The target is a bacteriocin immunity protein from Lactobacillaceae; such proteins protect bacteria from antimicrobial peptides, often the producer's own. The sequence used here may be one domain of it.

Target sequence: MTKMEPSETLMQAIHTASQDEKVRSNSELMAILVKSAKQLKSTNNYHQVAADLNKSLQFWGMGHTDGPAAIDTLYQATINDTHGRAYQKLPTGLN

The binder is a nanobody, a single antibody domain that usually grips its target with three loops, CDR1 to CDR3. Its residues are counted straight along the chain, not by an antibody numbering scheme.

Starting binder: QVKLEESGGGSVQAGGSLRLSCAASGHISDNVVMGWFRQVPGKEREGVARIRRSNGLTWYADSVRDRFTISQDNAKNTVYLQMNSLKLEDTAIYYCTLTEPSGLFSRPSGYVWGQGTQVTVSS

In silico complex, binder last:
Amino acid sequence: MTKMEPSETLMQAIHTASQDEKVRSNSELMAILVKSAKQLKSTNNYHQVAADLNKSLQFWGMGHTDGPAAIDTLYQATINDTHGRAYQKLPTGLN
Amino acid sequence: QVKLEESGGGSVQAGGSLRLSCAASGHISDNVVMGWFRQVPGKEREGVARIRRSNGLTWYADSVRDRFTISQDNAKNTVYLQMNSLKLEDTAIYYCTLTEPSGLFSRPSGYVWGQGTQVTVSS
């Protein structure tokens, strides 16, 4: 079997990003990744975890003109896990 | 190619307000991020506020949060920076920028810069 389940693919992407030296040295990015990994372990709604991670990464990227390539790779993985479903614009504050 | 036209700068007393405008001419995709940097003489340019065209996601530097608001009118390819409660330290040249990131980040060479607009805050 050469195909991973979507939740396994997302967890591997989070883990890979967390191993990058520049990511590991950035406390904001590590907090985002740890939260996402904990949520993924504790819920069967991996689409929602991917959507929340995607939004958090977009917000972080808006504050930075450059950043670790590993975070951009993780961002792409969150798009794949939200494909055709939960990716959406959200207003700031309460929804 | 894309050209940015800035307006709205000028002088104002501390506590006052100004509104900057930046219009992009030419074709722009939904993938662009527009916003402002500012530069105080002798210091590095710093990001002030940005907005992503496609979804309206905004970002603000901590020094301007809650005082400045960025908005867009996509029919006019224009972004606005509403600057309230202005302080002496907000005095700078404000540059409109446009970039098209290939993911979360733009390449440094991908920025289009406006000509700059002086904002001067006096006591």

The site is mostly helical. One stretch runs from N54 to G63 and mixes polar residues (N54, K55, Q58) with greasy ones (L57, F59, W60, M62). A second offers I71, D72, Y75 and Q76, and the loop between them includes T65 and G67. For the starting binder, no pose could be modelled with confidence.

Everything here is computed, structures and outcomes alike: each verdict on binding comes from a model's score for the interface, not from an experiment.

## Trial 1: R50I

R50I, in CDR2, exchanged a long, positively charged side chain for a greasy one. The variant was predicted to bind more weakly than the starting design, which stayed the reference. Neither version had a trustworthy pose, so contacts cannot explain the drop.

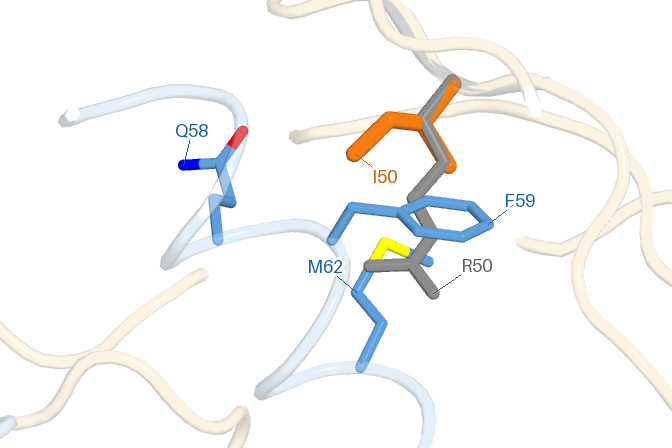
R50I, with the old side chain gray, the new one orange and target residues Q58, F59 and M62 blue; the old binder is laid onto the new pose. Each close-up shows one of several predicted models, with close polar atoms joined by dashes; some don't hold up in repeat predictions, and the text doesn't count them.

## Trial 2: L104K

L104K put a charged lysine in place of a greasy leucine in CDR3. Computed binding went down, and the reference was kept. Again there was no dependable pose before or after, so the contacts leave the result unexplained.

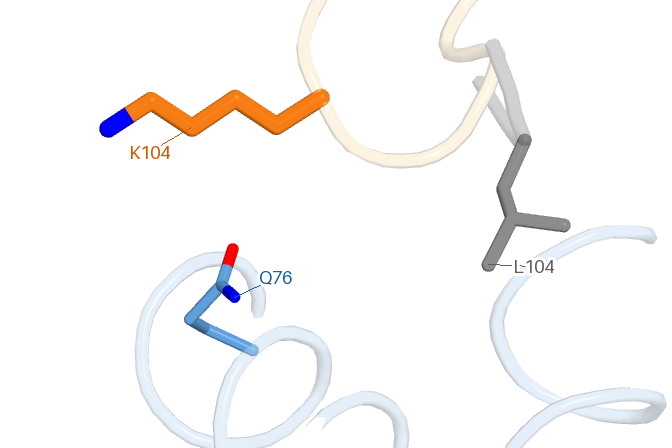
L104K beside target residue Q76, with the old binder laid onto the new pose.

## Trial 3: L104I and P108L

Two CDR3 replacements came together: L104I, a change of greasy shape, and P108L, a flexible leucine for a rigid proline. The pair came out ahead in the prediction and became the reference. A pose now emerged. I104 nestled against the target's L57, G61, I71 and Y75, while its backbone hydrogen-bonded to D72; L108 rested on T65. Greasy side chains probably suit this patch, but the pair's gain cannot be divided.

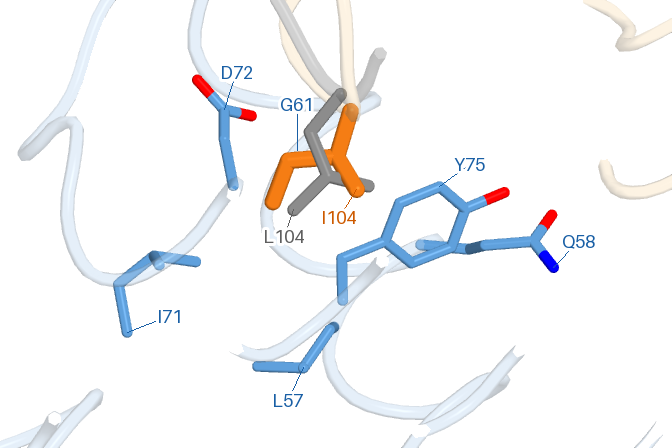
L104I among target residues L57, Q58, G61, I71, D72 and Y75.

## Trial 4: R52F and S54R

In CDR2, R52F swapped a charged side chain for an aromatic one, and S54R did roughly the reverse, turning a small serine into arginine. Computed binding hardly moved, so the reference stood. R52 had hydrogen-bonded to Q58 and lain against M62; F52 kept only M62. S54 had touched nothing steadily, and R54 came just within reach of Q58 and Y75. Perhaps the small losses and gains offset each other.

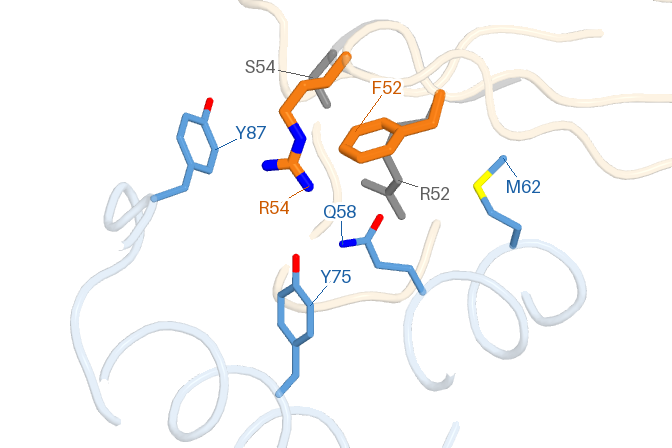
R52F and S54R near target residues Q58, M62, Y75 and Y87.

## Trial 5: R107K

R107K, in CDR3, kept the positive charge but changed the side chain carrying it. The variant was predicted to bind more weakly and was dropped. R107 had formed salt bridges with D66 and D72; with K107 the confident pose was gone. Positive charge alone was apparently not enough here.

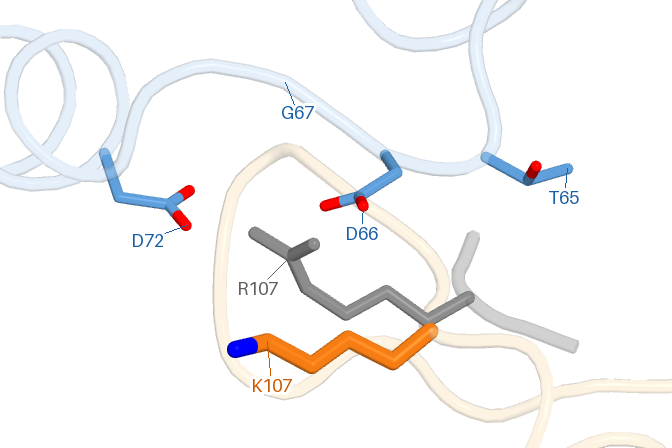
R107K facing target residues T65, D66, G67 and D72.

## Trial 6: I28T and S102I

I28T made a CDR1 residue more polar, while S102I made a small, polar CDR3 residue bulky and greasy. Together they came out behind in the prediction, and the reference was unchanged. Beforehand I28 had no lasting contact and S102 only grazed D72. Afterwards no pose could be trusted, so the contacts do not show which replacement did the harm.

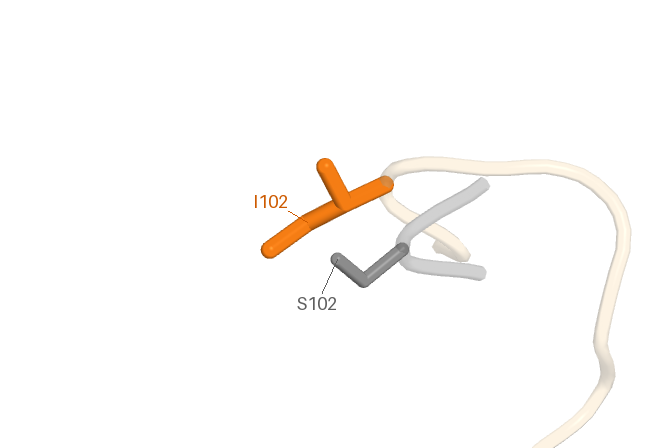
S102I, with no target residue close enough to be drawn.

## Trial 7: P101E and S102I

S102I was paired this time with its CDR3 neighbor P101E, which brought in a negative charge. Computed binding went down, and the pair was not kept. P101 had made no steady contact and S102 only a marginal one with D72. With the variant's pose uncertain, the cause remains open.

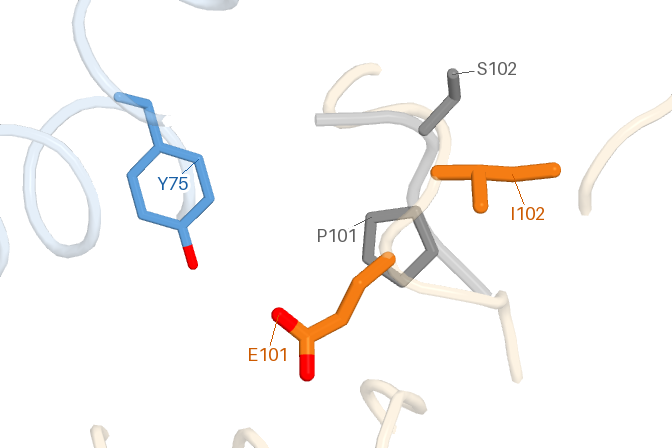
P101E and S102I near target residue Y75, with the variant laid onto the earlier design's pose.

## Trial 8: N55D

N55D, in CDR2, replaced a neutral side chain with a negatively charged one of similar size. It was predicted to bind more tightly and became the reference. The gain was not local: N55 had hydrogen-bonded to Q58, whereas D55 held nothing steadily. Instead the whole pose shifted. F105 now stacked against Y75 and R107 against D66, while the binder's L57 left Q58 and I104 left the target's L57 and I71. The new arrangement may matter more than D55 itself.

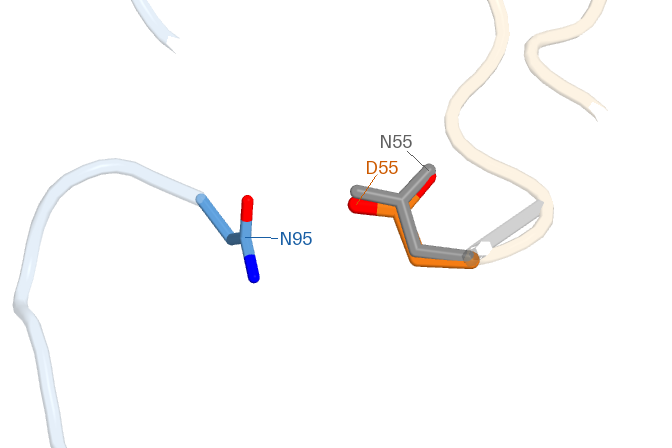
N55D near target residue N95, with the old binder laid onto the new pose.

## Trial 9: S102I

S102I was now tried alone. It came out far behind in the prediction, leaving the reference in place. In the shifted pose, the backbone of S102 had hydrogen-bonded to Q76; the variant gave no reliable pose. A bulky, greasy side chain may not fit where serine did.

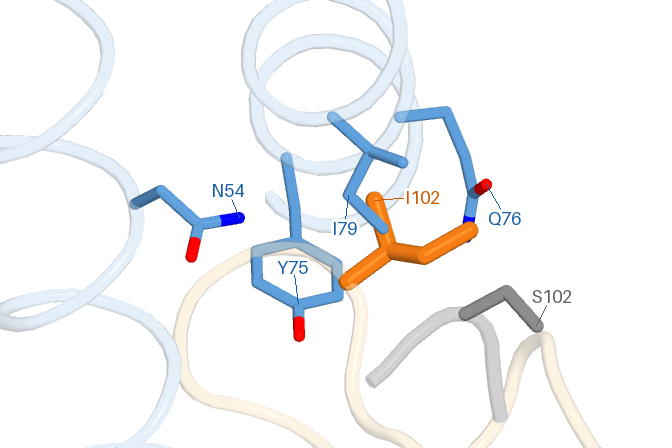
S102I near target residues N54, Y75, Q76 and I79, with the variant laid onto the earlier design's pose.

## Trial 10: I104T

I104T kept a branched side chain in CDR3 but made it smaller and more polar. Computed binding went down sharply, and I104 stayed. It had been packed against G61 and Y75, and the pose lost its confidence with T104. The likely reason is lost greasy surface.

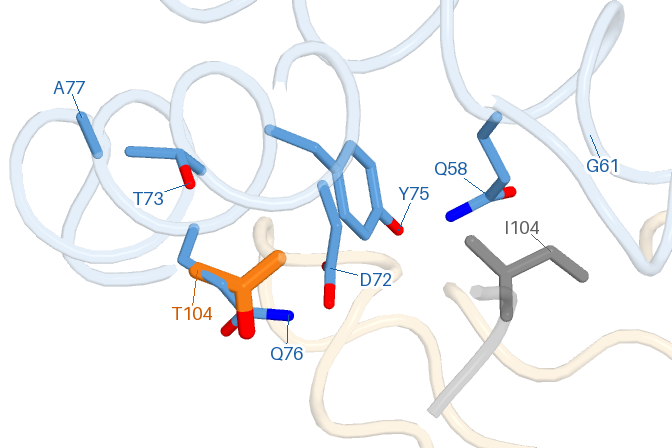
I104T near target residues Q58, G61, D72, T73, Y75, Q76 and A77, with the variant laid onto the earlier design's pose.

## Trial 11: T58I and P101E

T58I made a CDR2 position greasier, and P101E returned without S102I. The pair was predicted to bind more tightly and became the reference. Direct contacts changed little: position 58 went from grazing F59 and M62 to grazing F59 alone, and the backbone of residue 101 kept its hydrogen bond to Y75. Elsewhere R52 gained a hydrogen bond to N54, and the binder's L57 settled on K55 and Q58, while R107 gave up D66 and the backbone of G67. Which replacement helped is unresolved.

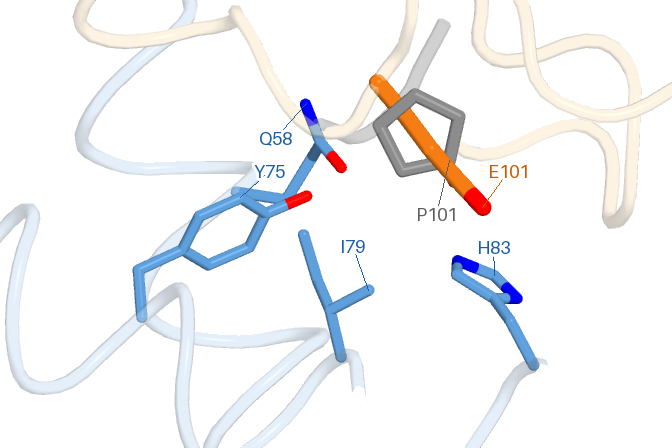
P101E near target residues Q58, Y75, I79 and H83.

## Trial 12: I28T

I28T was tested by itself in CDR1. The prediction was essentially level, and I28 was retained. Neither side chain touched the target steadily, which fits the lack of effect.

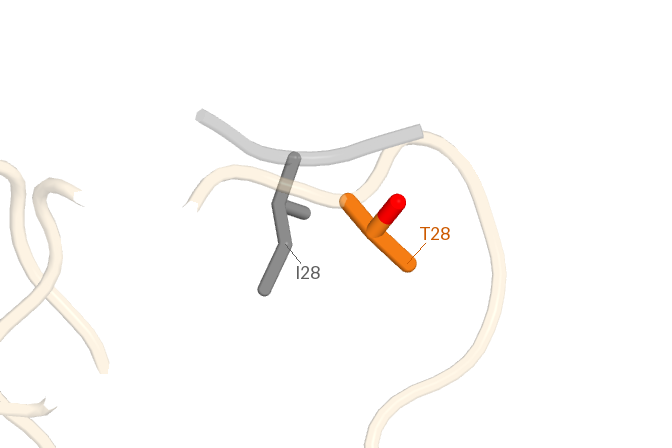
I28T, with no target residue close enough to be drawn.

## Trial 13: R52S and E101R

R52S shortened a charged CDR2 side chain to a small polar one, and E101R reversed a charge in CDR3. Together they were predicted to bind far more weakly, and the reference held. R52 had hydrogen-bonded to N54 and Q58 and lain along Q58; the backbone of E101 had bonded to Y75. No confident pose survived. Serine cannot reach as far as arginine, but the two effects cannot be separated.

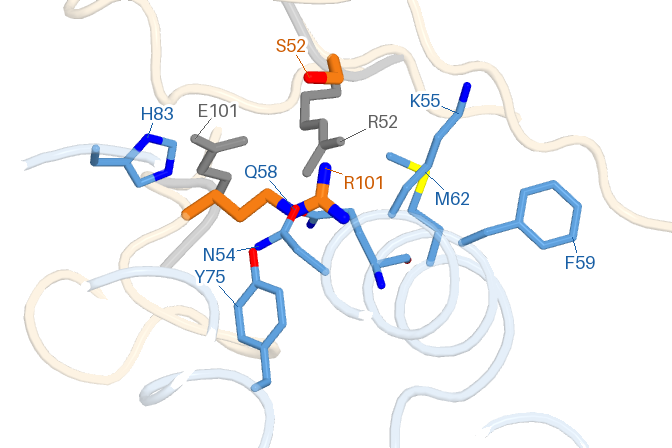
R52S and E101R near target residues N54, K55, Q58, F59, M62, Y75 and H83, with the variant laid onto the earlier design's pose.

## Trial 14: S54R

S54R returned, now alone and beside an intact R52. It came out ahead in the prediction and became the reference. S54 had no steady partner; R54 hydrogen-bonded to N54 on the target. E101 exchanged its backbone bond to Y75 for a side-chain one, and I104 moved off Y75. The longer, polar reach to N54 probably helped.

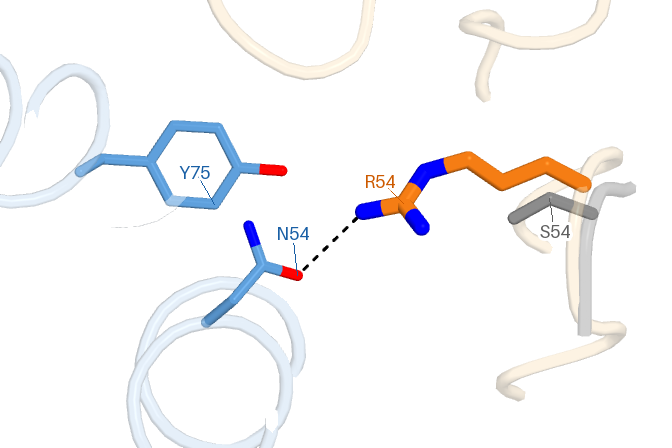
S54R near target residues N54 and Y75.

## Trial 15: L57D

L57D placed a negative charge where CDR2 had a greasy leucine. Computed binding went down by a wide margin, so L57 stayed. It had covered K55, Q58, F59 and M62; D57 only brushed K55. The pose shifted too: V33 left M62, and R52 and R54 both lost N54, though the backbone of E101 regained Y75. A charged side chain is probably a poor match for F59 and M62.

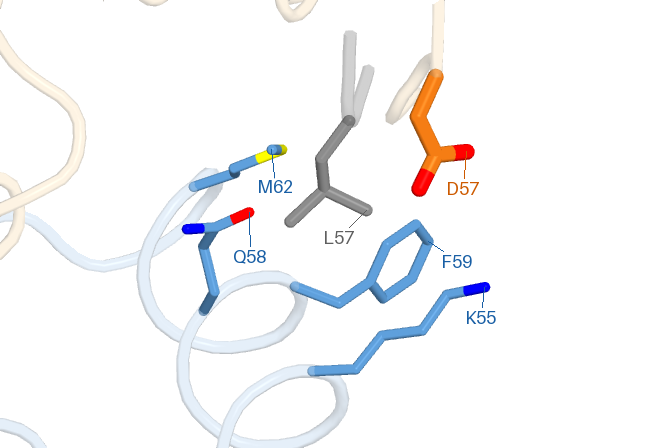
L57D near target residues K55, Q58, F59 and M62.

## Trial 16: I28T

I28T was repeated on the newer reference. Predicted binding was again about equal, and the reference did not change. Position 28 still had no steady contact in either form.

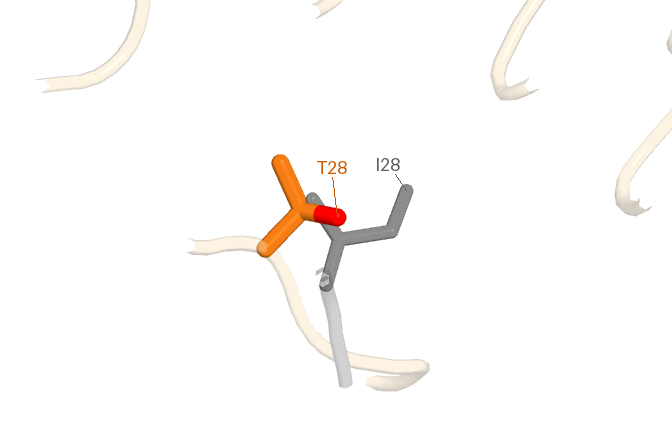
I28T on the newer reference, with no target residue close enough to be drawn.

## What this target wants

The overall best is the design from trial 14, carrying L104I, P108L, N55D, T58I, P101E and S54R. It is predicted to bind far more tightly than the start, through an interface modelled with moderate confidence.

Final binder: QVKLEESGGGSVQAGGSLRLSCAASGHISDNVVMGWFRQVPGKEREGVARIRRRDGLIWYADSVRDRFTISQDNAKNTVYLQMNSLKLEDTAIYYCTLTEESGIFSRLSGYVWGQGTQVTVSS

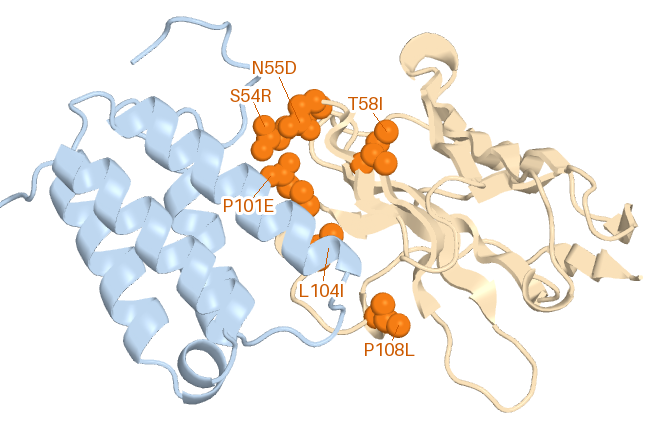
The whole final complex, with the target pale blue, the binder pale orange and the side chains that differ from the start as orange spheres.

The predictions favor a greasy core with polar contacts beside it. L57 covers K55, Q58, F59 and M62, with V33 and W59 also on M62, and aspartate at 57 fared badly. Position 104 wants a greasy side chain, preferably isoleucine: lysine and threonine both came out behind. F105 adds an aromatic face against W60 and Y75.

Around N54, Q58 and Y75, long polar side chains look useful. R54 helped on its own once R52 was in place beside it. R52 itself probably matters, though it was only ever replaced alongside another residue. R50 is best kept, since isoleucine did worse; in the final model it bonds to the backbone of M62.

Position 102 should stay small: isoleucine lost every time, once alone. Lysine at 107 also fell behind, though only in an earlier pose. Aspartate at 55 is favored, without a direct contact to explain it. The benefits of L108, I58 and E101 remain tentative, because each arrived with a partner. Position 28 appears free to vary between isoleucine and threonine.